Researcher: The target is an ASCH domain-containing protein from Eubacteriales: MERFKGSTARLKMKKMILDGGYFNDTEYICKVAAYEKEQANIYLLTGKTELPEFSLDAIYECVLDEEEQETACAGVIRERYWSKHGKVLVFHIENGFYKKNVN

The starting antibody Fv, with heavy (HC) and light (LC) chains each numbered sequentially, is: VH: EVHLLESGGNLVQPGGSLRLSCAASGFTEPFRDNSWVRQAPGKGLEWVSGVNVVIDITDYADAVKGRFTITRDNSKNTLYLQMNSLRAEDTAIYYCAKKDSGSPGLPLDSWGQGTLVTVSS VL: DIQMTQSPSSLSASVGDRVTITCQASQDILNALAWYQQKPGKAPELRIYDARSLETGVPSRFSGSGSGTDFTFTISSLQPEDIATYYCQQSLKTPLTFGPGTKVDIK

Backbone model:
Amino acid sequence: MERFKGSTARLKMKKMILDGGYFNDTEYICKVAAYEKEQANIYLLTGKTELPEFSLDAIYECVLDEEEQETACAGVIRERYWSKHGKVLVFHIENGFYKKNVN
Amino acid sequence: EVHLLESGGNLVQPGGSLRLSCAASGFTEPFRDNSWVRQAPGKGLEWVSGVNVVIDITDYADAVKGRFTITRDNSKNTLYLQMNSLRAEDTAIYYCAKKDSGSPGLPLDSWGQGTLVTVSS
Amino acid sequence: DIQMTQSPSSLSASVGDRVTITCQASQDILNALAWYQQKPGKAPELRIYDARSLETGVPSRFSGSGSGTDFTFTISSLQPEDIATYYCQQSLKTPLTFGPGTKVDIK
């Protein structure tokens, strides 16, 4: 669970799955609280961003800083809740990791 | 199938202490996101304490803060609730419950059968 | 803390009747709501999660709806084995509070 912990994660909607749902092209900055490899989940702290801004009915790309490179994955947000560490998203990875070109 | 079994419930005097245990058996995932929930005789459900080991959180209901401590022992696949300074209002059946990782987003989907704690002089 | 209320506190209905239970949260909990069934002398069992999703193996006569602060649990055709107390629970914010429960009996 130590991989990515404390790293910056940039989260951006790629596709709205729900018919009639709103596509939001905002990029959100989150902090990685934990990576749960066996379950393919990343726990993200949203900071000031309010939980309703994140959709459970959309595919997101999550871009993570790893030393000297950016690693990305696509997936869905499975949970949104408050903890004493702040506002939490549970992001489930669906397509594995791939390298992201920095521009 | 996951089986949770609570133990350690007993009759105890006010001010006493008890430690409840919750053992997982059968096909189980390690305890990750777990709670103790209690139910006083003839009353509703009350969340008491929870632990999420993924993000290193323990939390407690206000009524038990400072008196109860939730812990776990992964080597024994066991969850504990240490209860100190017990009061009459702590009298309840105590359930162990867990949130399985196989279906993210599910709340408490596995429950034990409960263990009775009676606090009486 | 987020307070949860339920209505009614109890009800009696005939086999085959449609049963509706409501749950209200003291603040917006999005869709972070679960419904539990507790049969007499047994531990609670999850029936509905995320306000509307059926847990695996739950009969289709059970359903949930709502978001925000107002939620509804429905049994479309009451069966004898549905005699139980039903609880809602919010999972947005600790402490993970339950509603006070609704006892369902057969006439």
């Amino acid at each position: 669970m130590e991989r990515f912990k404390g790293s910056t994660a940039r989260l951006k909607m790629k596709k709205m799955i729900l018919d009639g749902g709103y596509f939001n092209d905002t990029e959100y900055i989150c902090k990685v609280a934990a990576y749960e490899k066996e379950q393919a989940n990343i726990y993200l702290l949203t900071g000031k961003t309010e939980l309703p801004e994140f959709s459970l009915d959309a595919i997101y790309e999550c871009v993570l800083d790893e030393e000297e490179q950016e690693t990305a994955c696509a997936g869905v947000i499975r949970e949104r809740y408050w903890s004493k560490h702040g506002k939490v998203l549970v992001f489930h990875i669906e397509n594995g990791f791939y390298k992201k070109n920095v521009n | 199938e996951v089986h949770l079994l609570e133990s350690g419930g007993n009759l105890v005097q006010p001010g006493g202490s008890l430690r409840l245990s919750c053992a997982a058996s059968g096909f189980t995932e390690p305890f990750r996101d777990n709670s103790w929930v209690r139910q006083a005789p003839g009353k509703g459900l009350e969340w008491v304490s929870g632990v999420n080991v993924v993000i290193d959180i323990t939390d407690y209901a206000d009524a038990v803060k400072g008196r109860f401590t939730i812990t776990r022992d992964n080597s024994k696949n066991t969850l504990y609730l240490q209860m100190n300074s017990l009061r009459a209002e702590d009298t309840a059946i105590y359930y162990c419950a867990k949130k399985d990782s196989g279906s993210p987003g599910l709340p408490l989907d596995s429950w034990g059968q409960g263990t009775l704690v009676t606090v009486s002089s | 803390d987020i307070q949860m209320t339920q209505s009614p506190s109890s009800l009696s209905a005939s086999v085959g009747d449609r049963v509706t239970i409501t749950c209200q949260a003291s603040q917006d909990i999005l869709n972070a709501l679960a419904w539990y069934q507790q049969k007499p002398g047994k531990a609670p069992e999850l029936r509905i999660y995320d306000a509307r999703s059926l847990e695996t193996g739950v009969p289709s006569r059970f359903s949930g709806s709502g978001s925000g602060t107002d939620f509804t649990f429905t049994i479309s055709s009451l069966q004898p084995e549905d005699i139980a107390t039903y609880y809602c629970q919010q999972s947005l914010k600790t402490p993970l509070t339950f509603g006070p429960g609704t006892k369902v009996d057969i006439k």

Modeller: Every structure and binding outcome here is computed rather than measured.

Researcher: What does HC Val54→Tyr + HC Asp56→Ser do?

Modeller: It is predicted to bind far worse. In the parent's CDR-H2, HC Val54 rests against target Glu36 and Tyr43, and HC Asp56 makes a backbone hydrogen bond to target His85. Tyrosine may be too bulky, but the mutant has no reliable pose to show that.

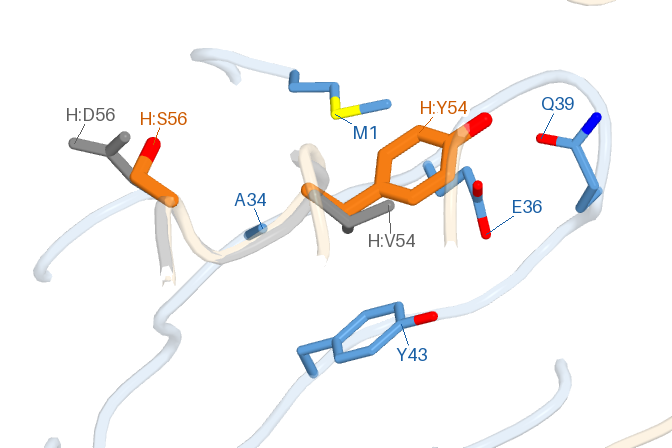
HC Val54→Tyr + HC Asp56→Ser on the parent's pose near target Glu36 and Tyr43, with old side chains gray, new ones orange and target residues blue. These views use one predicted model apiece and draw its polar contacts as dashes; the text follows the consensus of the predictions, so the two can differ.

Researcher: And HC Asn52→Ala + LC Leu30→Ser + LC Asn31→Ser?

Modeller: Predicted affinity is much lower, and the docking is uncertain. In the parent's CDR-L1, LC Leu30 touches target Pro52 and LC Asn31 hydrogen-bonds to target Arg80, while HC Asn52 is peripheral. Serines may be too short to keep those contacts.

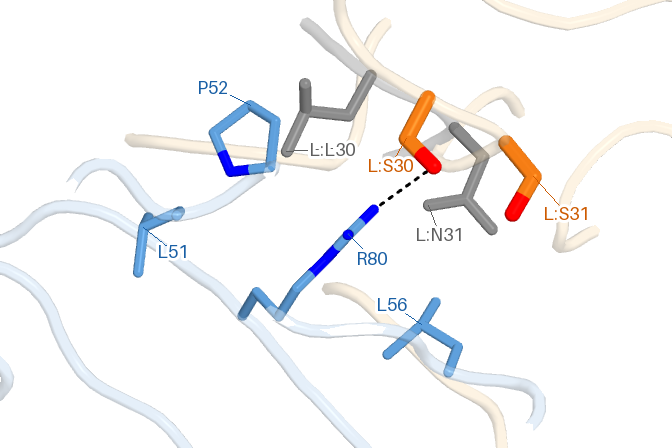
LC Leu30→Ser + LC Asn31→Ser near target Pro52 and Arg80.

Researcher: How about HC Asp33→Tyr + LC Thr94→Ile?

Modeller: That mutant is inferior by the score and cannot be placed reliably. HC Asp33 in CDR-H1 has no lasting contact and LC Thr94 in CDR-L3 only grazes target Trp82, so the contacts don't explain it.

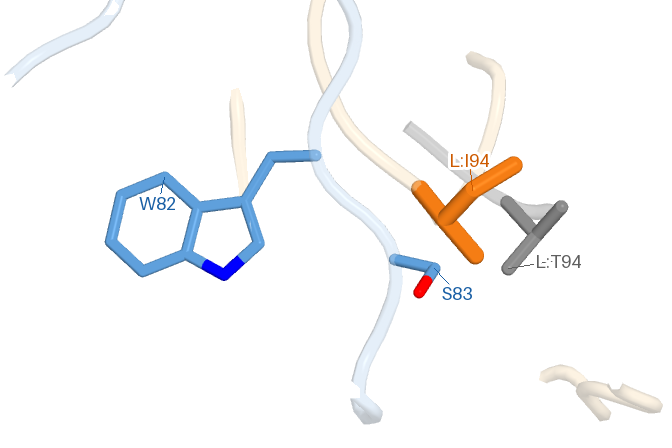
LC Thr94→Ile beside target Trp82 and Ser83.

Researcher: What about HC Ile55→Val + LC Leu30→Val?

Modeller: The pair is computed to be strongly unfavorable, with no clear binding mode. HC Ile55 lies against target Tyr43, its backbone bonded to target His85, and LC Leu30 meets target Pro52. Shortening both may loosen the hydrophobic packing.

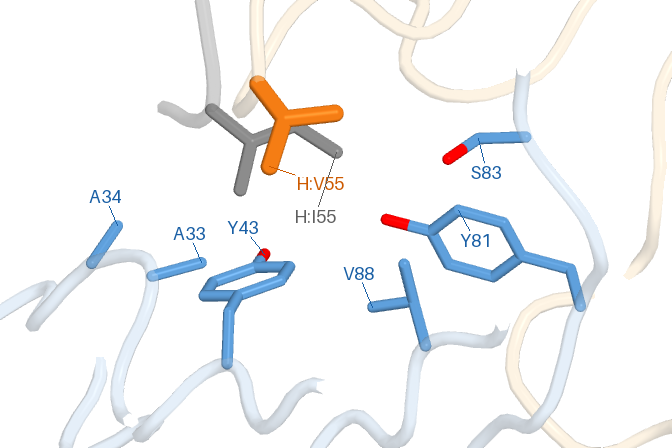
HC Ile55→Val near target Tyr43 and Tyr81.

Researcher: And HC Ile57→Leu + LC Leu92→Gly + LC Lys93→Arg?

Modeller: This is predicted to bind far better and becomes the parent. HC Leu57 keeps the isoleucine's contacts with Ser83 and His85 in a target loop and adds Lys84, perhaps because its branching fits better. LC Gly92 gives up packing on target Trp82 but keeps their backbone hydrogen bond, and LC Arg93 lies against that tryptophan as the lysine does.

LC Leu30 now reaches target Leu51 and Trp82, possibly using room the glycine frees, and HC Arg32 meets target Gln39. No single swap can take the credit.

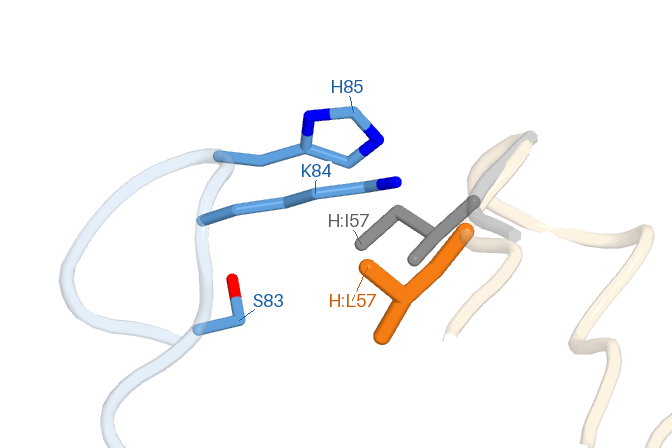
HC Ile57→Leu beside target Ser83, Lys84 and His85.

Researcher: What comes of HC Glu29→Ser + LC Ser91→Leu + LC Arg93→Trp?

Modeller: By the score it is far inferior. The first two positions hardly engage the target before or after, and LC Trp93 still touches target Trp82. However, LC Thr94 loses the packing on target Tyr81 and backbone bond to Trp82 that it has in the parent, suggesting that bulkier neighbors displace CDR-L3.

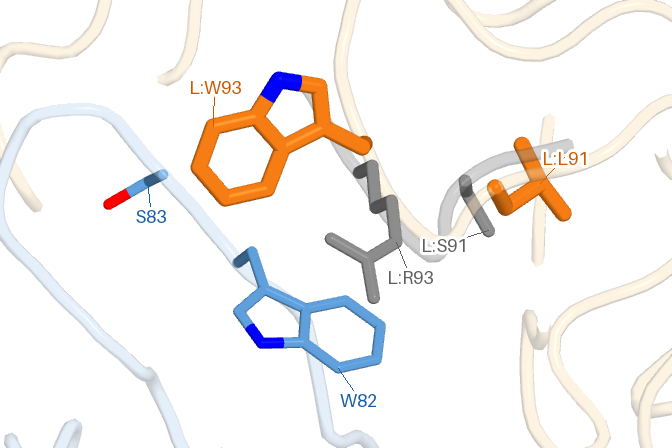
LC Ser91→Leu + LC Arg93→Trp near target Trp82 and Ser83.

Researcher: And HC Lys99→Leu + LC Thr94→Arg?

Modeller: These are predicted to be very damaging, leaving no trustworthy pose. Leucine cannot form the salt bridge from HC Lys99 in CDR-H3 to target Glu79. Arginine may also crowd the spot where LC Thr94 fits against target Tyr81 and Ser83.

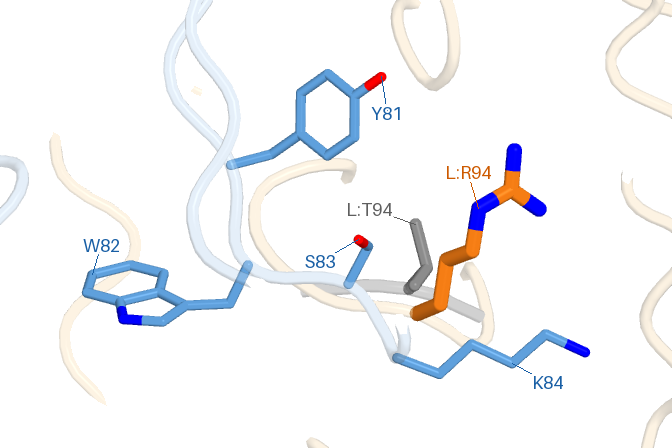
LC Thr94→Arg on the parent's pose, near target Tyr81, Trp82 and Ser83.

Researcher: How does HC Pro104→Ser + LC Thr94→Ile fare?

Modeller: Predicted affinity is higher, and both swaps carry forward. LC Ile94 loses threonine's side-chain hydrogen bond to target Trp82 but keeps the backbone bond and the packing on Tyr81 and Ser83, which may suit a hydrophobic residue. HC Ser104 only brushes target Arg78, where proline packs, and HC Arg32 leaves target Gln39. These contacts don't explain the gain, and since LC Ile94 also appears in an earlier, inferior mutant, context seems to matter.

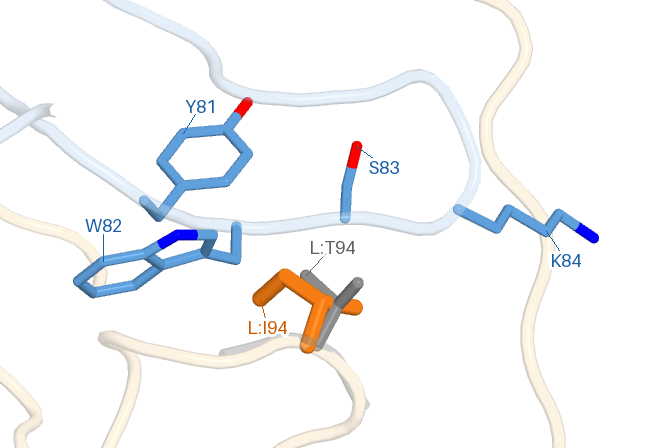
LC Thr94→Ile beside target Tyr81, Trp82 and Ser83.

Researcher: What about HC Leu57→Ile + LC Arg93→Lys?

Modeller: Restoring these starting residues gives much lower predicted affinity and an unresolved pose. So HC Leu57 on the target's Ser83–His85 loop, LC Arg93 on target Trp82, or both appear important. Arginine's flat guanidinium may suit an aromatic ring better than lysine's amine does.

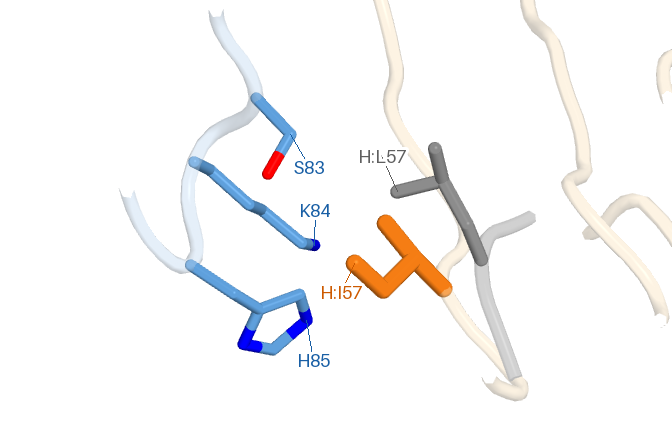
HC Leu57→Ile beside target Ser83, Lys84 and His85.

Researcher: And HC Gly102→Arg + LC Gly92→Glu?

Modeller: That is computed to be highly unfavorable, with no dependable placement. HC Gly102 skims target Gln39 and Arg78, so an arginine could meet charge repulsion. At LC Gly92, which bonds to target Trp82 through its backbone, glutamate adds bulk and charge that may fit poorly.

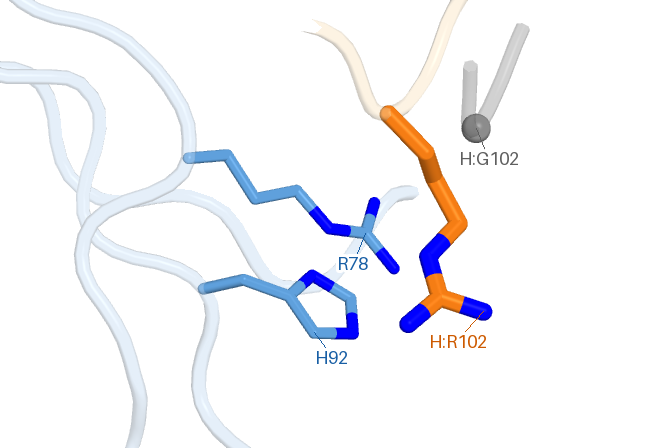
HC Gly102→Arg on the parent's pose, near target Arg78 and His92.

Researcher: What does HC Glu29→Leu + HC Leu57→Ser + HC Gly105→Tyr give?

Modeller: It is predicted to bind much worse, and its pose is uncertain. Serine probably forfeits HC Leu57's packing on the target loop. HC Glu29 and HC Gly105 only graze target Gln39 and Glu79, respectively, though tyrosine could distort CDR-H3.

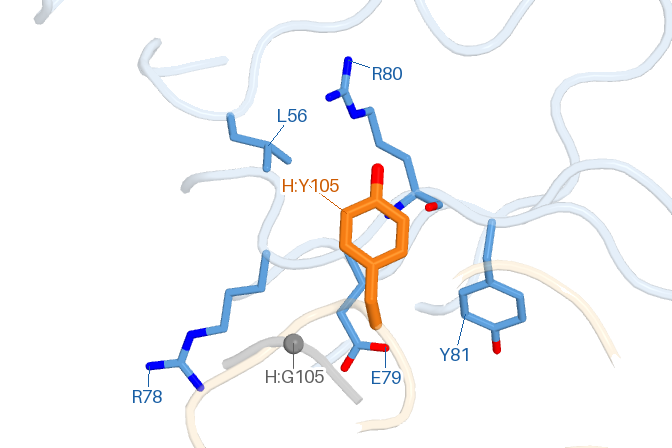
HC Gly105→Tyr on the parent's pose, near target Glu79, Arg80 and Tyr81.

Researcher: And LC Gly92→Leu + LC Ile94→Pro?

Modeller: Predicted affinity is far lower, with no convincing docking. Both parent residues hydrogen-bond to the backbone of Trp82, on a target strand. Proline lacks an amide hydrogen and constrains the loop, so it could break that pairing.

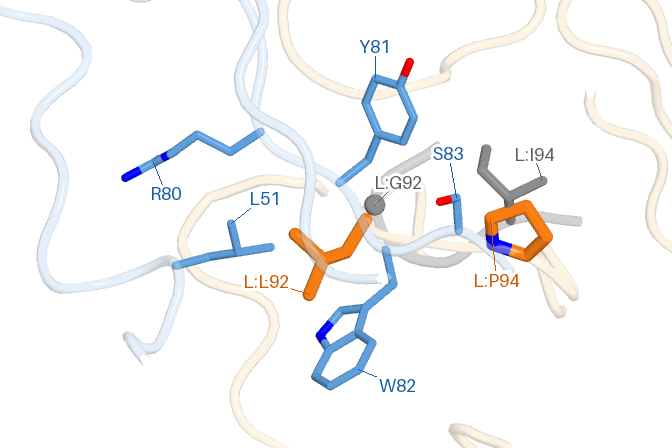
LC Gly92→Leu + LC Ile94→Pro near target Tyr81, Trp82 and Ser83.

Researcher: How about LC Asn31→Ile + LC Ser91→Asn + LC Gly92→Asp?

Modeller: This mutant is far inferior by the score and has no settled pose. In the parent, LC Asn31 lightly touches target Leu56 and Arg80, as LC Ser91 does target Tyr81. Aspartate may disturb LC Gly92's bond to target Trp82, but its effect isn't isolated.

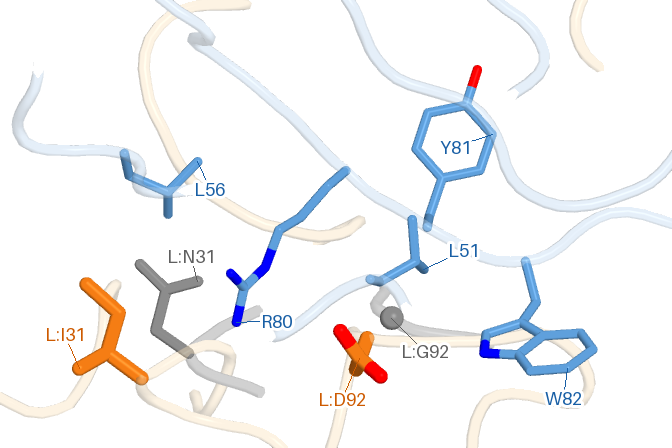
LC Asn31→Ile + LC Gly92→Asp near target Leu56, Arg80 and Trp82.

Researcher: And HC Leu57→Ser + LC Arg93→Met?

Modeller: Together they are predicted to be severely damaging, and the binding mode is unclear. Serine offers the target's Ser83–His85 loop less surface than leucine, and methionine lacks the positive charge that may favor arginine against target Trp82.

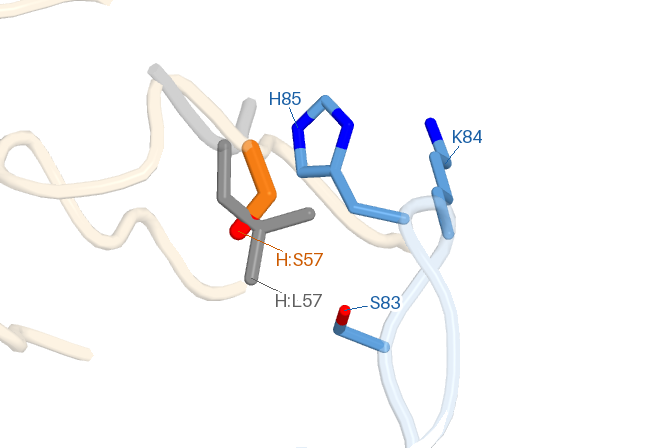
HC Leu57→Ser beside target Ser83, Lys84 and His85.

Researcher: What happens with HC Ile55→Val + LC Leu30→Phe + LC Ile94→Val?

Modeller: It is predicted to bind far worse, without a reliable pose. The valines trim side chains resting on target Tyr43 and Tyr81. LC Leu30 nestles among target Leu51, Pro52, Arg80 and Trp82, where a rigid ring may not fit.

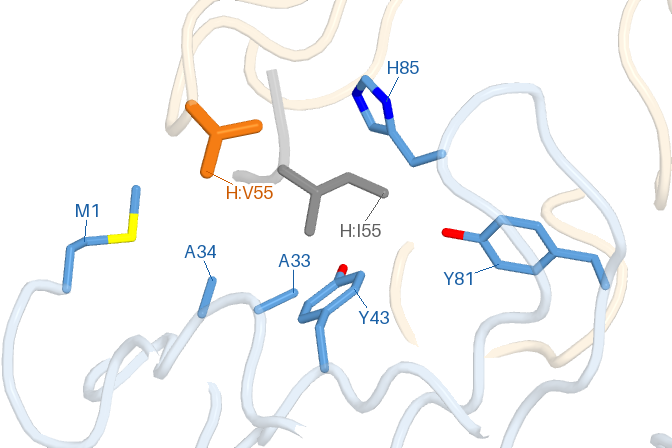
HC Ile55→Val on the parent's pose, near target Tyr43, Tyr81 and His85.

Researcher: And HC Ser104→Asn + LC Leu30→Pro?

Modeller: The computed effect is strongly unfavorable. HC Asn104 gains a hydrogen bond to target Arg78, but LC Pro30 keeps only target Arg80, losing Leu51, Pro52 and Trp82. The new polar contact apparently cannot repay the lost hydrophobic packing.

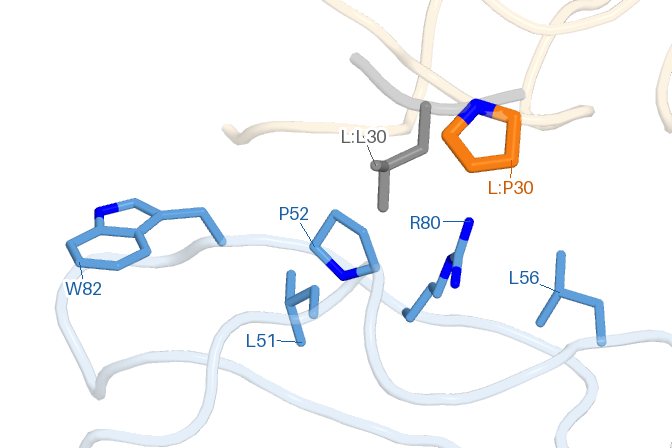
LC Leu30→Pro near target Leu51, Pro52, Arg80 and Trp82.

Researcher: What about LC Gly92→Leu + LC Arg93→Glu?

Modeller: Predicted affinity is much lower, although both positions keep their contacts with target Trp82. Elsewhere, HC Ile55 and HC Asp56 lose their backbone bonds to target His85, and LC Leu30 leaves target Leu51. HC Ser104 gains packing on target Leu56 and a backbone bond to Arg80, so the binder may shift at a net cost.

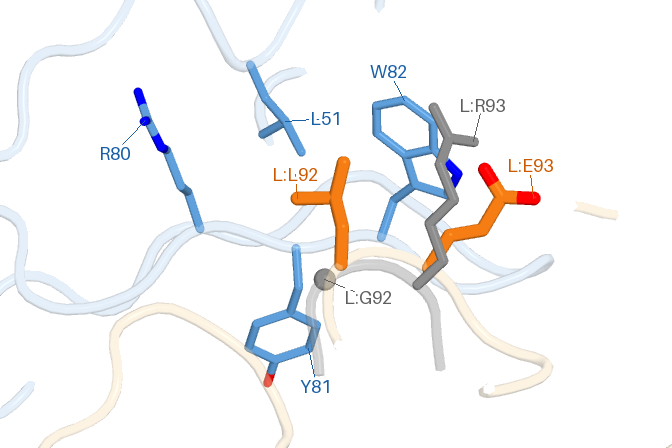
LC Gly92→Leu + LC Arg93→Glu near target Leu51 and Trp82.

Researcher: And HC Arg32→Lys + HC Asp33→Trp?

Modeller: This pair is predicted to be advantageous and is kept. HC Arg32's salt bridge to target Glu36 and hydrogen bond to Tyr43 give way to a bridge from HC Lys32 to target Glu79, against which HC Lys99 now also packs. HC Ser104 gains target Leu56 and a backbone bond to Arg80. Meanwhile HC Val54 leaves target Glu36, HC Ile55 loses its bond to target His85, and LC Leu30 leaves target Leu51.

A firmer hold on the target strand around Glu79 may outweigh those losses. HC Trp33, like the aspartate, makes no steady contact, so any contribution is probably indirect.

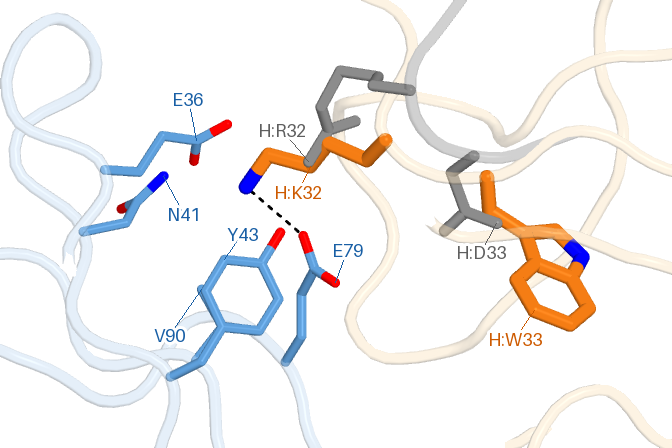
HC Arg32→Lys + HC Asp33→Trp near target Glu36, Tyr43 and Glu79, with the parent laid onto the mutant's pose.

Researcher: Which design is best overall?

Modeller: That mutant, which is predicted to bind far better than the start. It carries HC Lys32, Trp33, Leu57 and Ser104 with LC Gly92, Arg93 and Ile94, and its interface is confidently modelled: VH: EVHLLESGGNLVQPGGSLRLSCAASGFTEPFKWNSWVRQAPGKGLEWVSGVNVVIDLTDYADAVKGRFTITRDNSKNTLYLQMNSLRAEDTAIYYCAKKDSGSSGLPLDSWGQGTLVTVSS VL: DIQMTQSPSSLSASVGDRVTITCQASQDILNALAWYQQKPGKAPELRIYDARSLETGVPSRFSGSGSGTDFTFTISSLQPEDIATYYCQQSGRIPLTFGPGTKVDIK

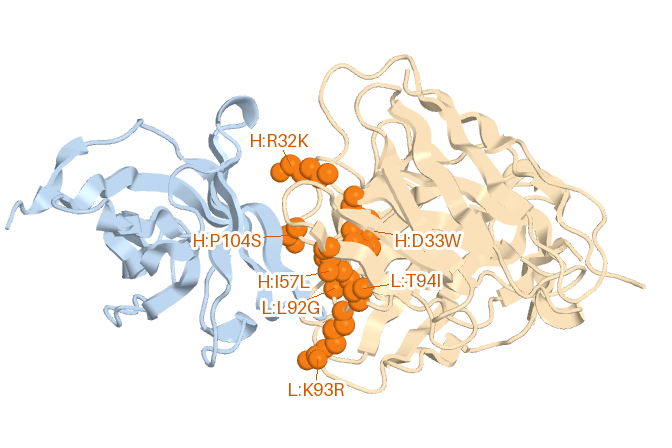
The final complex, with the target pale blue, the binder pale orange and side chains that differ from the start as orange spheres.

Researcher: What does this target want from a binder?

Modeller: The predictions favor a grip along the target's Glu79–Trp82 strand. Positive side chains, HC Lys32 and HC Lys99, pair with target Glu79, while backbone bonds join HC Ser104 to target Arg80, and LC Gly92 and LC Ile94 to target Trp82. Aliphatic LC Ile94 and HC Leu106 cover target Tyr81. LC Arg93 and LC Leu30 lie against target Trp82, with the leucine also reaching Pro52.

In CDR-H2, they favor branched hydrophobic residues, with HC Val54 and HC Ile55 on target Tyr43 and HC Leu57 on the target's Ser83–His85 loop. Backbone bonds from HC Asp56 and HC Thr58 also hold that loop.

They disfavor mutants that shorten these hydrophobic side chains, replace LC Gly92, remove the charge at HC Lys99 or LC Arg93, or put proline at LC 30 or LC 94. Because every mutant combines swaps, each single-position preference remains an inference.